Designing a minibinder against a DUF1885 protein

A lone tryptophan sits on a loop in the otherwise mostly helical binding site of the target, a DUF1885 domain-containing protein from Bacillales. All structures here came from modelling, and their effects on binding were computed rather than measured.

Target sequence: MGKHAFVYLVENSKQQDISIEQVLELLTYYTDITSKTGEQLGWSYDQRAFPYDIEEKQDENGHYLILRGNDPKYRYLLMGVSQKSLKDSKEATYIQITLPDRSSQGDVGKGNEMGKFLAKQLHGELHLFNERVMYFYKRK

Starting binder, 70 residues: GFLDYDVDAFDYDLYNTEDMDLLMLIAGSELGNEMEENGTPSLESFERFVKVARLFAAFLKREKEKEQQQ

The binder laid a loop along target Lys36 to Leu41 and its first helix across target Tyr29, Tyr30, Tyr45 and Phe117, while its second helix met the tryptophan, Trp43. Each trial mutated the best design so far, and only improvements were carried forward.

In trial 1, Ala9Ile/Leu22Met/Leu23Lys was predicted to be very harmful to binding. Binder Leu22 had nestled among target Tyr29, Tyr30, Ile33 and Phe117, and Leu23 against target Thr37 and Tyr45. The variant could not be placed reliably, but burying a charged lysine was a plausible cost.

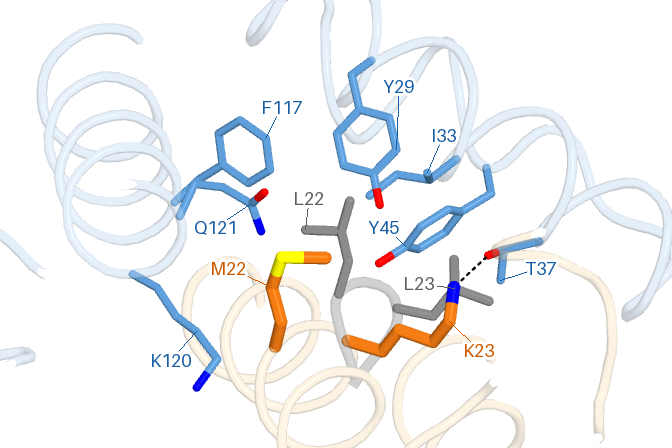
Leu22Met/Leu23Lys near target Tyr29, Thr37, Tyr45 and Phe117, with old side chains gray, new ones orange and target residues blue. The close-ups each come from a single predicted structure, whose polar contacts are dashed; the text follows the consensus of the predictions, so the two can differ.

For trial 2's Asp19Leu/Leu23Thr/Asn33Ser variant, predicted affinity fell steeply. Binder Asp19 had hydrogen-bonded to target Tyr29, and Asn33 to the backbone of target Gly109. No dependable complex emerged, though leucine's side chain cannot hydrogen-bond, and threonine offers less nonpolar surface than Leu23 did.

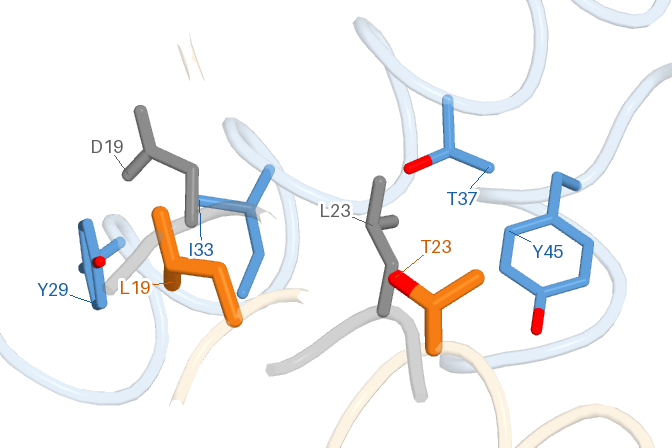
Asp19Leu/Leu23Thr with target Tyr29, Ile33, Thr37 and Tyr45.

In trial 3, Glu18Ile/Leu25Met/Glu34Asp made the modelled binder inferior. Isoleucine gave up the hydrogen bond to target Gln121, and methionine kept target Lys116 but lost Phe117. Position 34 had no lasting contact either way, so the other mutations probably mattered more.

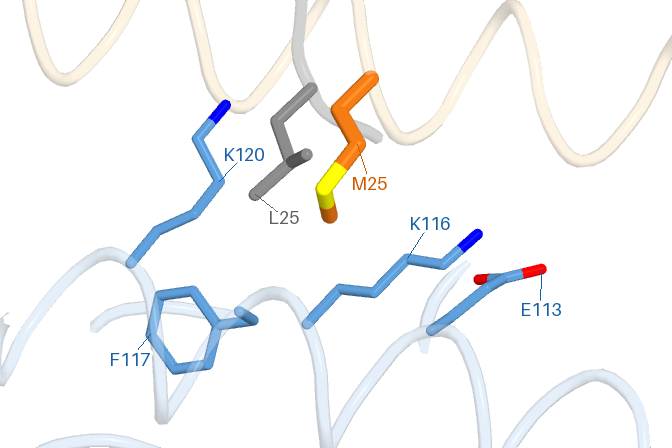
Leu25Met beside target Lys116 and Phe117.

Following Glu18Asp/Leu55Gln in trial 4, the target was expected to be bound less well. The shorter aspartate kept the charge but lost the bond to target Gln121, suggesting that reach mattered. Gln55 still touched target Leu41, but offered it a more polar partner.

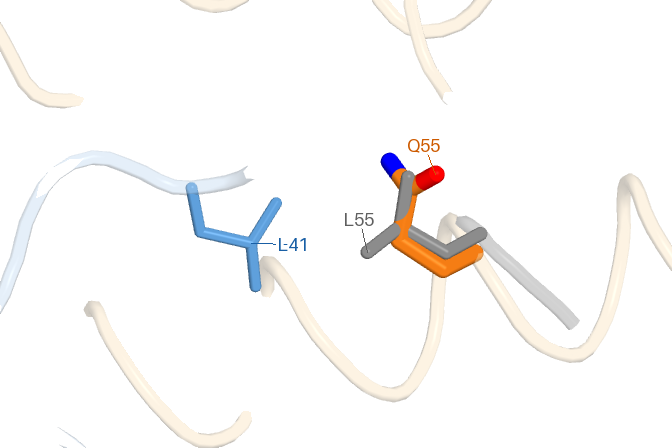
Leu55Gln beside target Leu41.

With Ala9Met/Phe10His in trial 5, predicted binding weakened greatly. Binder Ala9 had only grazed target Gln40, whereas Phe10 had covered target Thr37, Gln40 and Leu41. The smaller, more polar histidine may have suited that patch poorly, although the variant's placement was too uncertain to tell.

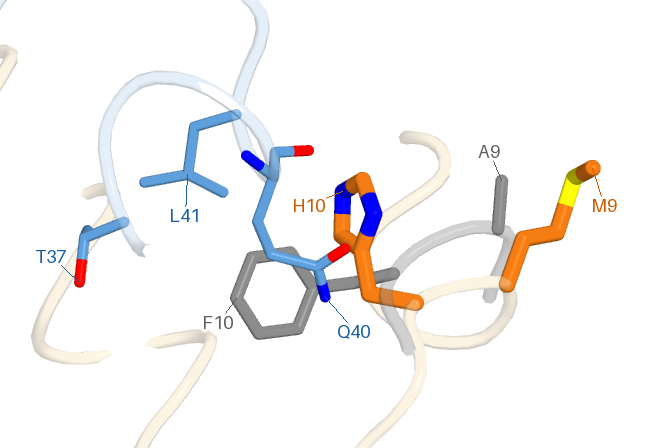
Ala9Met/Phe10His with target Thr37, Gln40 and Leu41.

In trial 6, the Phe2Met/Arg48Phe variant's computed affinity improved greatly, making it the best design so far. Binder Arg48 had leaned on target Trp43, close to the target's own Arg48. Phenylalanine removed that pairing of positive charges, kept the tryptophan contact and added target Tyr45. This was a plausible source of the gain, since position 2 had no regular contact, but neither mutation was tested alone.

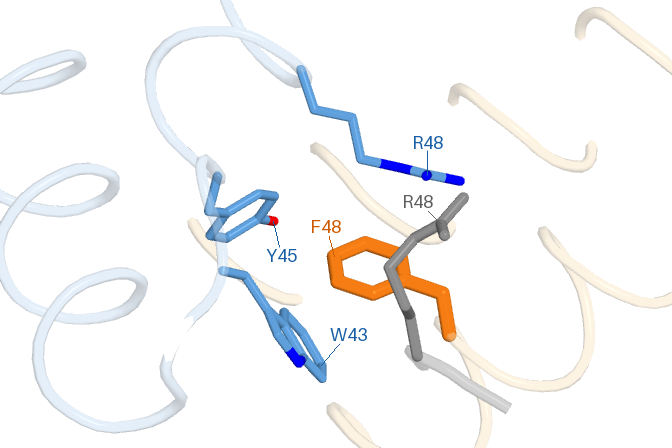
Binder Arg48Phe with target Trp43, Tyr45 and Arg48.

In trial 7, Asp11Phe/Leu22Phe/Leu25Phe was predicted to harm binding severely. Position 11 kept its backbone hydrogen bond to target Gln40, but Phe22 traded target Tyr30 and Ile33 for Lys120 and Gln121. Hydrogen bonds from binder Leu14 and Glu18 also vanished, suggesting that the added bulk disturbed the fit.

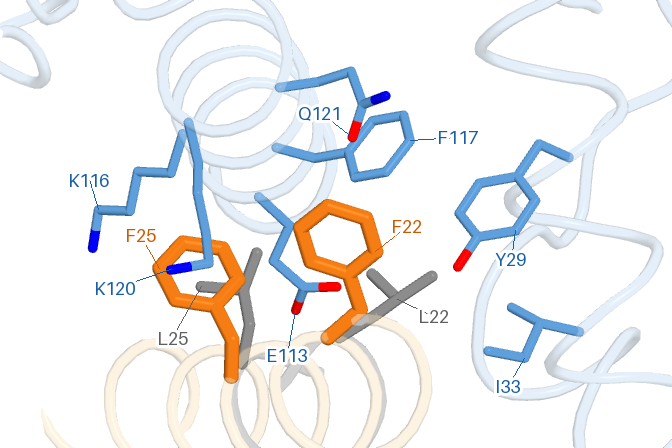
Leu22Phe/Leu25Phe among target Tyr29, Lys116, Phe117 and Lys120.

For trial 8's Tyr15Gln/Lys51Leu variant, modelled affinity dropped sharply. Binder Tyr15 had rested on target Lys36 and hydrogen-bonded to both the backbone and side chain of target Thr37. Glutamine merely brushed them, and Leu51's closer contact with target Leu41 apparently could not compensate.

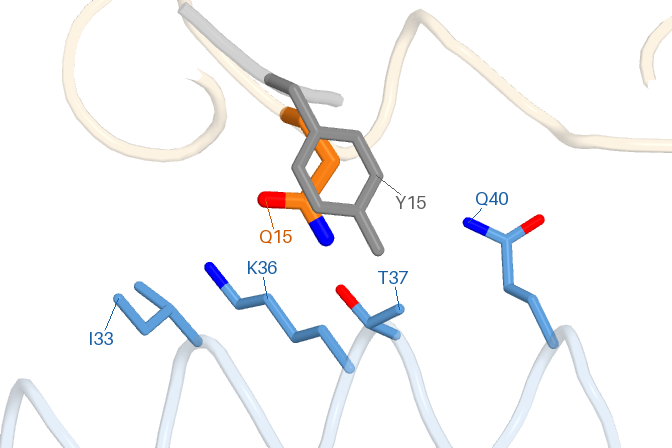
Tyr15Gln near target Ile33, Lys36 and Thr37.

In trial 9, Phe10Val/Tyr15Leu/Asp21Glu made the binder far inferior in predicted binding. No trustworthy arrangement was found. Binder Asp21 had hardly reached target Lys120, so the likelier cause was removing the aromatic rings around target Thr37, along with the tyrosine's hydroxyl.

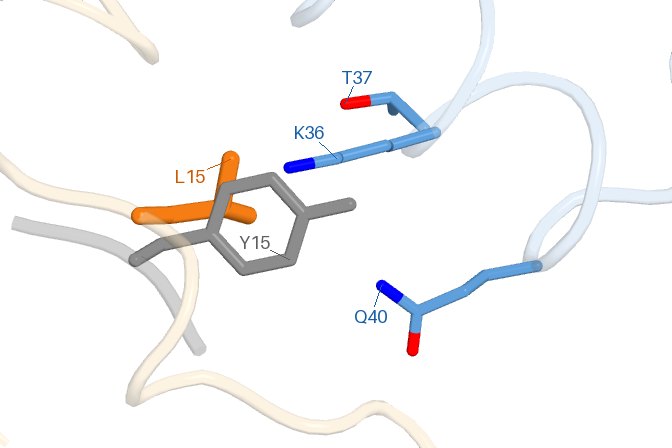
Tyr15Leu with target Lys36, Thr37 and Gln40.

Following Ile26Asn/Ser29Leu/Glu37Tyr in trial 10, the target was expected to be bound much less well. Yet Asn26 added hydrogen bonds to target Tyr30 and Tyr45 while losing Ala49, Leu29 reached target Lys116, and Tyr37 stayed on target Gln105. Binder Glu30 gained a salt bridge to target Lys110 but approached the like-charged target Glu113. These mixed changes did not explain so large a loss.

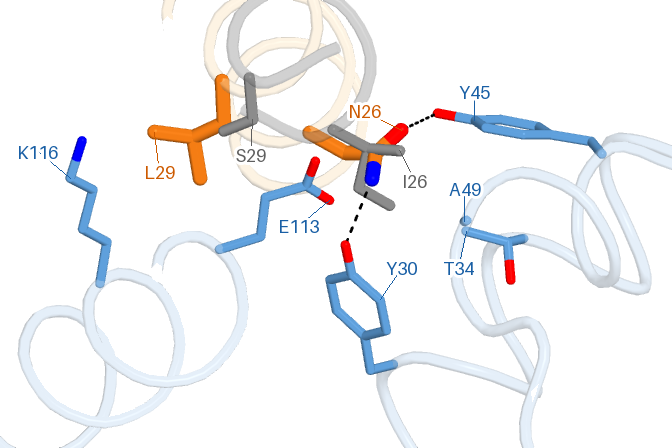
Ile26Asn/Ser29Leu among target Tyr30, Tyr45, Glu113 and Lys116.

With Tyr15Glu/Glu18Gly in trial 11, computed binding weakened drastically. The complex was unresolved, but the mutations removed the side chains that had hydrogen-bonded to target Thr37 and Gln121. Glycine, being flexible, may also have loosened the first helix.

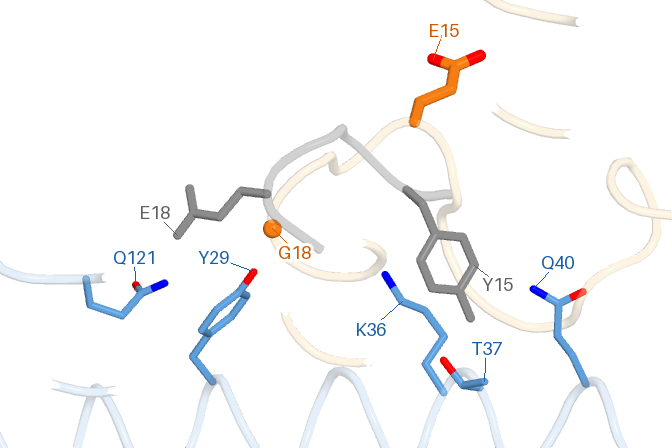
Tyr15Glu/Glu18Gly, overlaid on the earlier design's pose, near target Tyr29, Thr37 and Gln121.

In trial 12, the Ile26Tyr/Lys51Phe variant's computed affinity declined steeply. Binder Ile26 had fitted against target Tyr30, Tyr45 and Ala49. Tyrosine, perhaps too large for that space, lay against target Arg48 and Ala49 instead. Phe51 engaged target Leu41, but binder Leu14 lost its backbone bond to target Lys36.

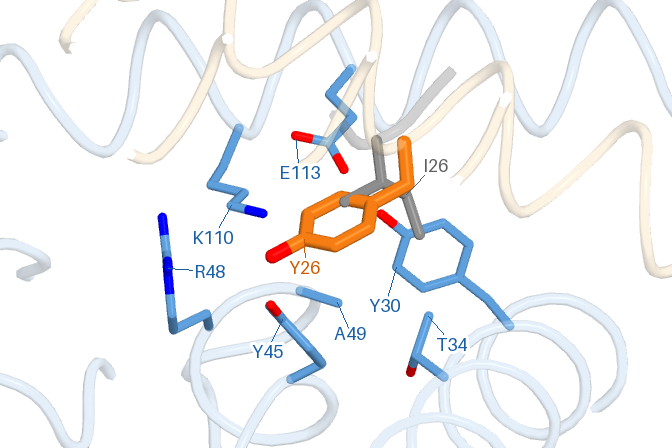
Ile26Tyr with target Tyr30, Tyr45, Arg48 and Ala49.

In trial 13, Leu22Val/Ser29Asp was predicted to be harmful to binding. Valine retained target Tyr29 and Phe117 but lost Tyr30 and Ile33, and binder Glu18 let go of target Gln121. A new salt bridge from Asp29 to target Lys116 seemingly did not repay these losses.

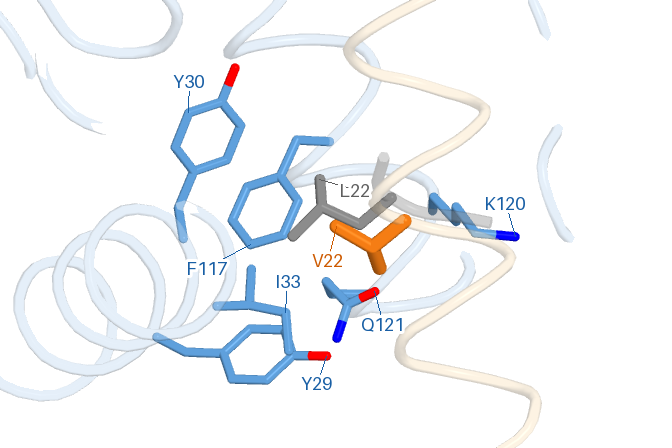
Leu22Val among target Tyr29, Tyr30, Ile33 and Phe117.

For trial 14's Asp11Ser/Leu22Ile/Glu37Phe variant, modelled affinity fell. Serine added a hydrogen bond to target Gln40, and position 37 moved from target Gln105 to Val108. Isoleucine, which like valine branches next to the backbone, lost target Tyr30 and Ile33, hinting that this shape fitted poorly.

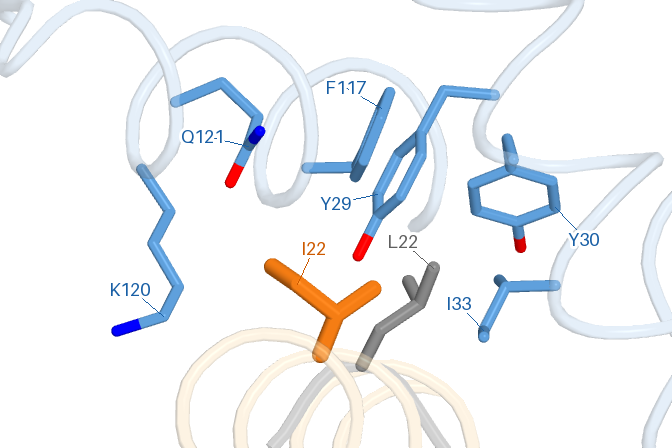
Leu22Ile near target Tyr29, Tyr30, Phe117 and Lys120.

In trial 15, Asp11Ser/Tyr15Gln/Lys51His left the binder far inferior in predicted affinity. The variant had no convincing placement. Binder Asp11 had bonded through its backbone and Lys51 had only skimmed target Leu41, so losing Tyr15's hold on target Thr37 was again the chief suspect.

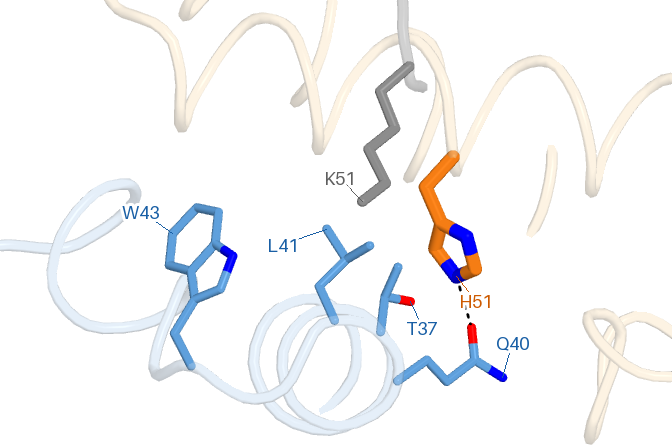
Lys51His near target Leu41 and Trp43.

Following Leu22Phe/Ile26Val/Glu37Gln in trial 16, much poorer binding was expected. This time Phe22 kept target Tyr30 and reached Thr34 while leaving Tyr29, and the smaller Val26 lost target Tyr30. Gln37 added a bond to the backbone of target Gln105. The rearranged central packing probably outweighed that addition.

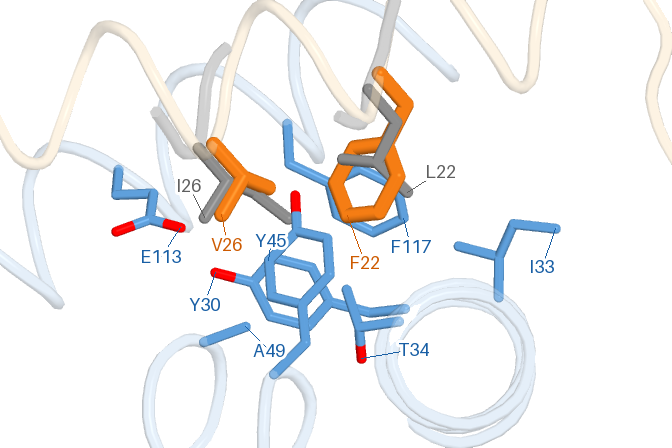
Leu22Phe/Ile26Val among target Tyr30, Thr34, Tyr45 and Phe117.

With Leu14Asp/Glu18Leu in trial 17, predicted binding weakened. Aspartate preserved the backbone bond to target Lys36 but lost leucine's packing there, and formed no salt bridge despite its complementary charge. Leu18 could not hydrogen-bond to target Gln121. Either loss could have contributed.

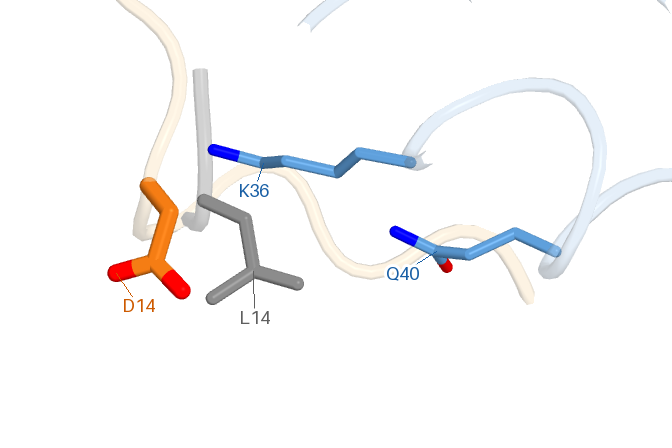
Leu14Asp beside target Lys36 and Gln40.

In trial 18, the Leu22Ala/Ile26Gln/Phe48Arg variant's computed affinity improved, and it became the best design so far. Alanine touched only target Tyr30, while glutamine preserved the packing on target Tyr30, Tyr45 and Ala49. Binder Tyr15 lost its bond to the backbone of target Thr37 but regained target Ile33, Asp19 added a backbone bond to target Tyr29, and Leu23 reached target Thr34. The small alanine may have let the helix settle differently. The restored binder Arg48 brought back the like-charge pairing, and its own effect could not be separated from the others.

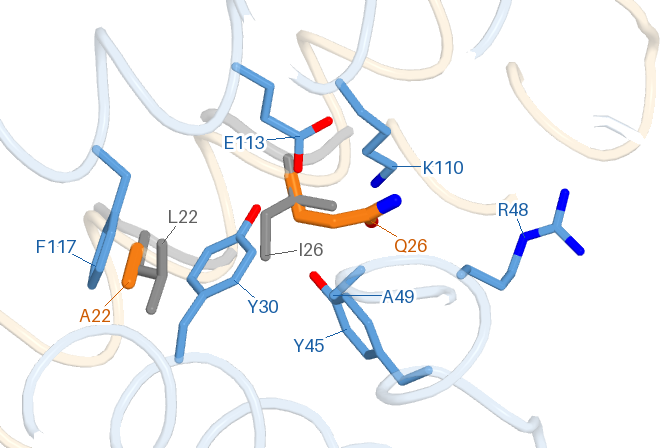
Leu22Ala/Ile26Gln with target Tyr30, Tyr45, Ala49 and Phe117.

That variant was the best overall and was predicted to bind far better than the start, from which it differed by Phe2Met/Leu22Ala/Ile26Gln.

Final sequence: GMLDYDVDAFDYDLYNTEDMDALMLQAGSELGNEMEENGTPSLESFERFVKVARLFAAFLKREKEKEQQQ

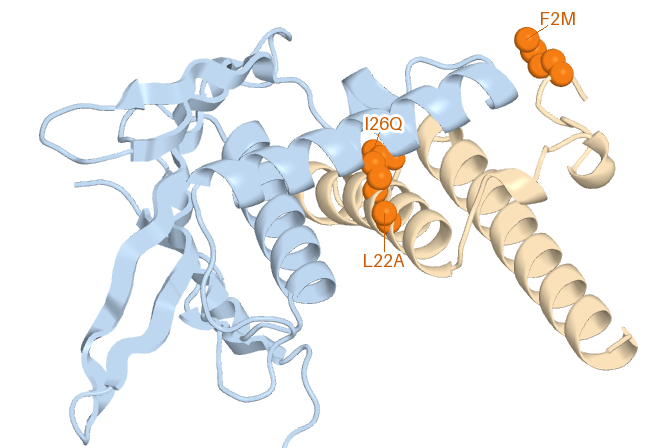
The whole final complex, with the target pale blue, the binder pale orange and side chains that differ from the start as orange spheres.

Because mutations always came in groups, the preferences at single positions remained inferences. In the binder's loop, the predictions favored aromatic side chains: Phe10 over target Thr37, Gln40 and Leu41, and Tyr15 hydrogen-bonded to target Thr37. Every variant replacing either fared far worse. On the first helix, they favored a glutamate at 18 long enough to reach target Gln121, Asp19 bonded to target Tyr29, and nonpolar leucines at 23 and 25 against target Tyr45 and Phe117, respectively.

Around target Tyr30, the predictions favored a small alanine at binder position 22 together with a long, flexible glutamine at 26, ahead of the original leucine and isoleucine. Against target Trp43, both phenylalanine and arginine at binder position 48 appeared in improved designs. The predictions argued against aromatic rings at 22 or 26, valine or isoleucine at 22, polar residues at 23, and trading established packing for an extra hydrogen bond or salt bridge.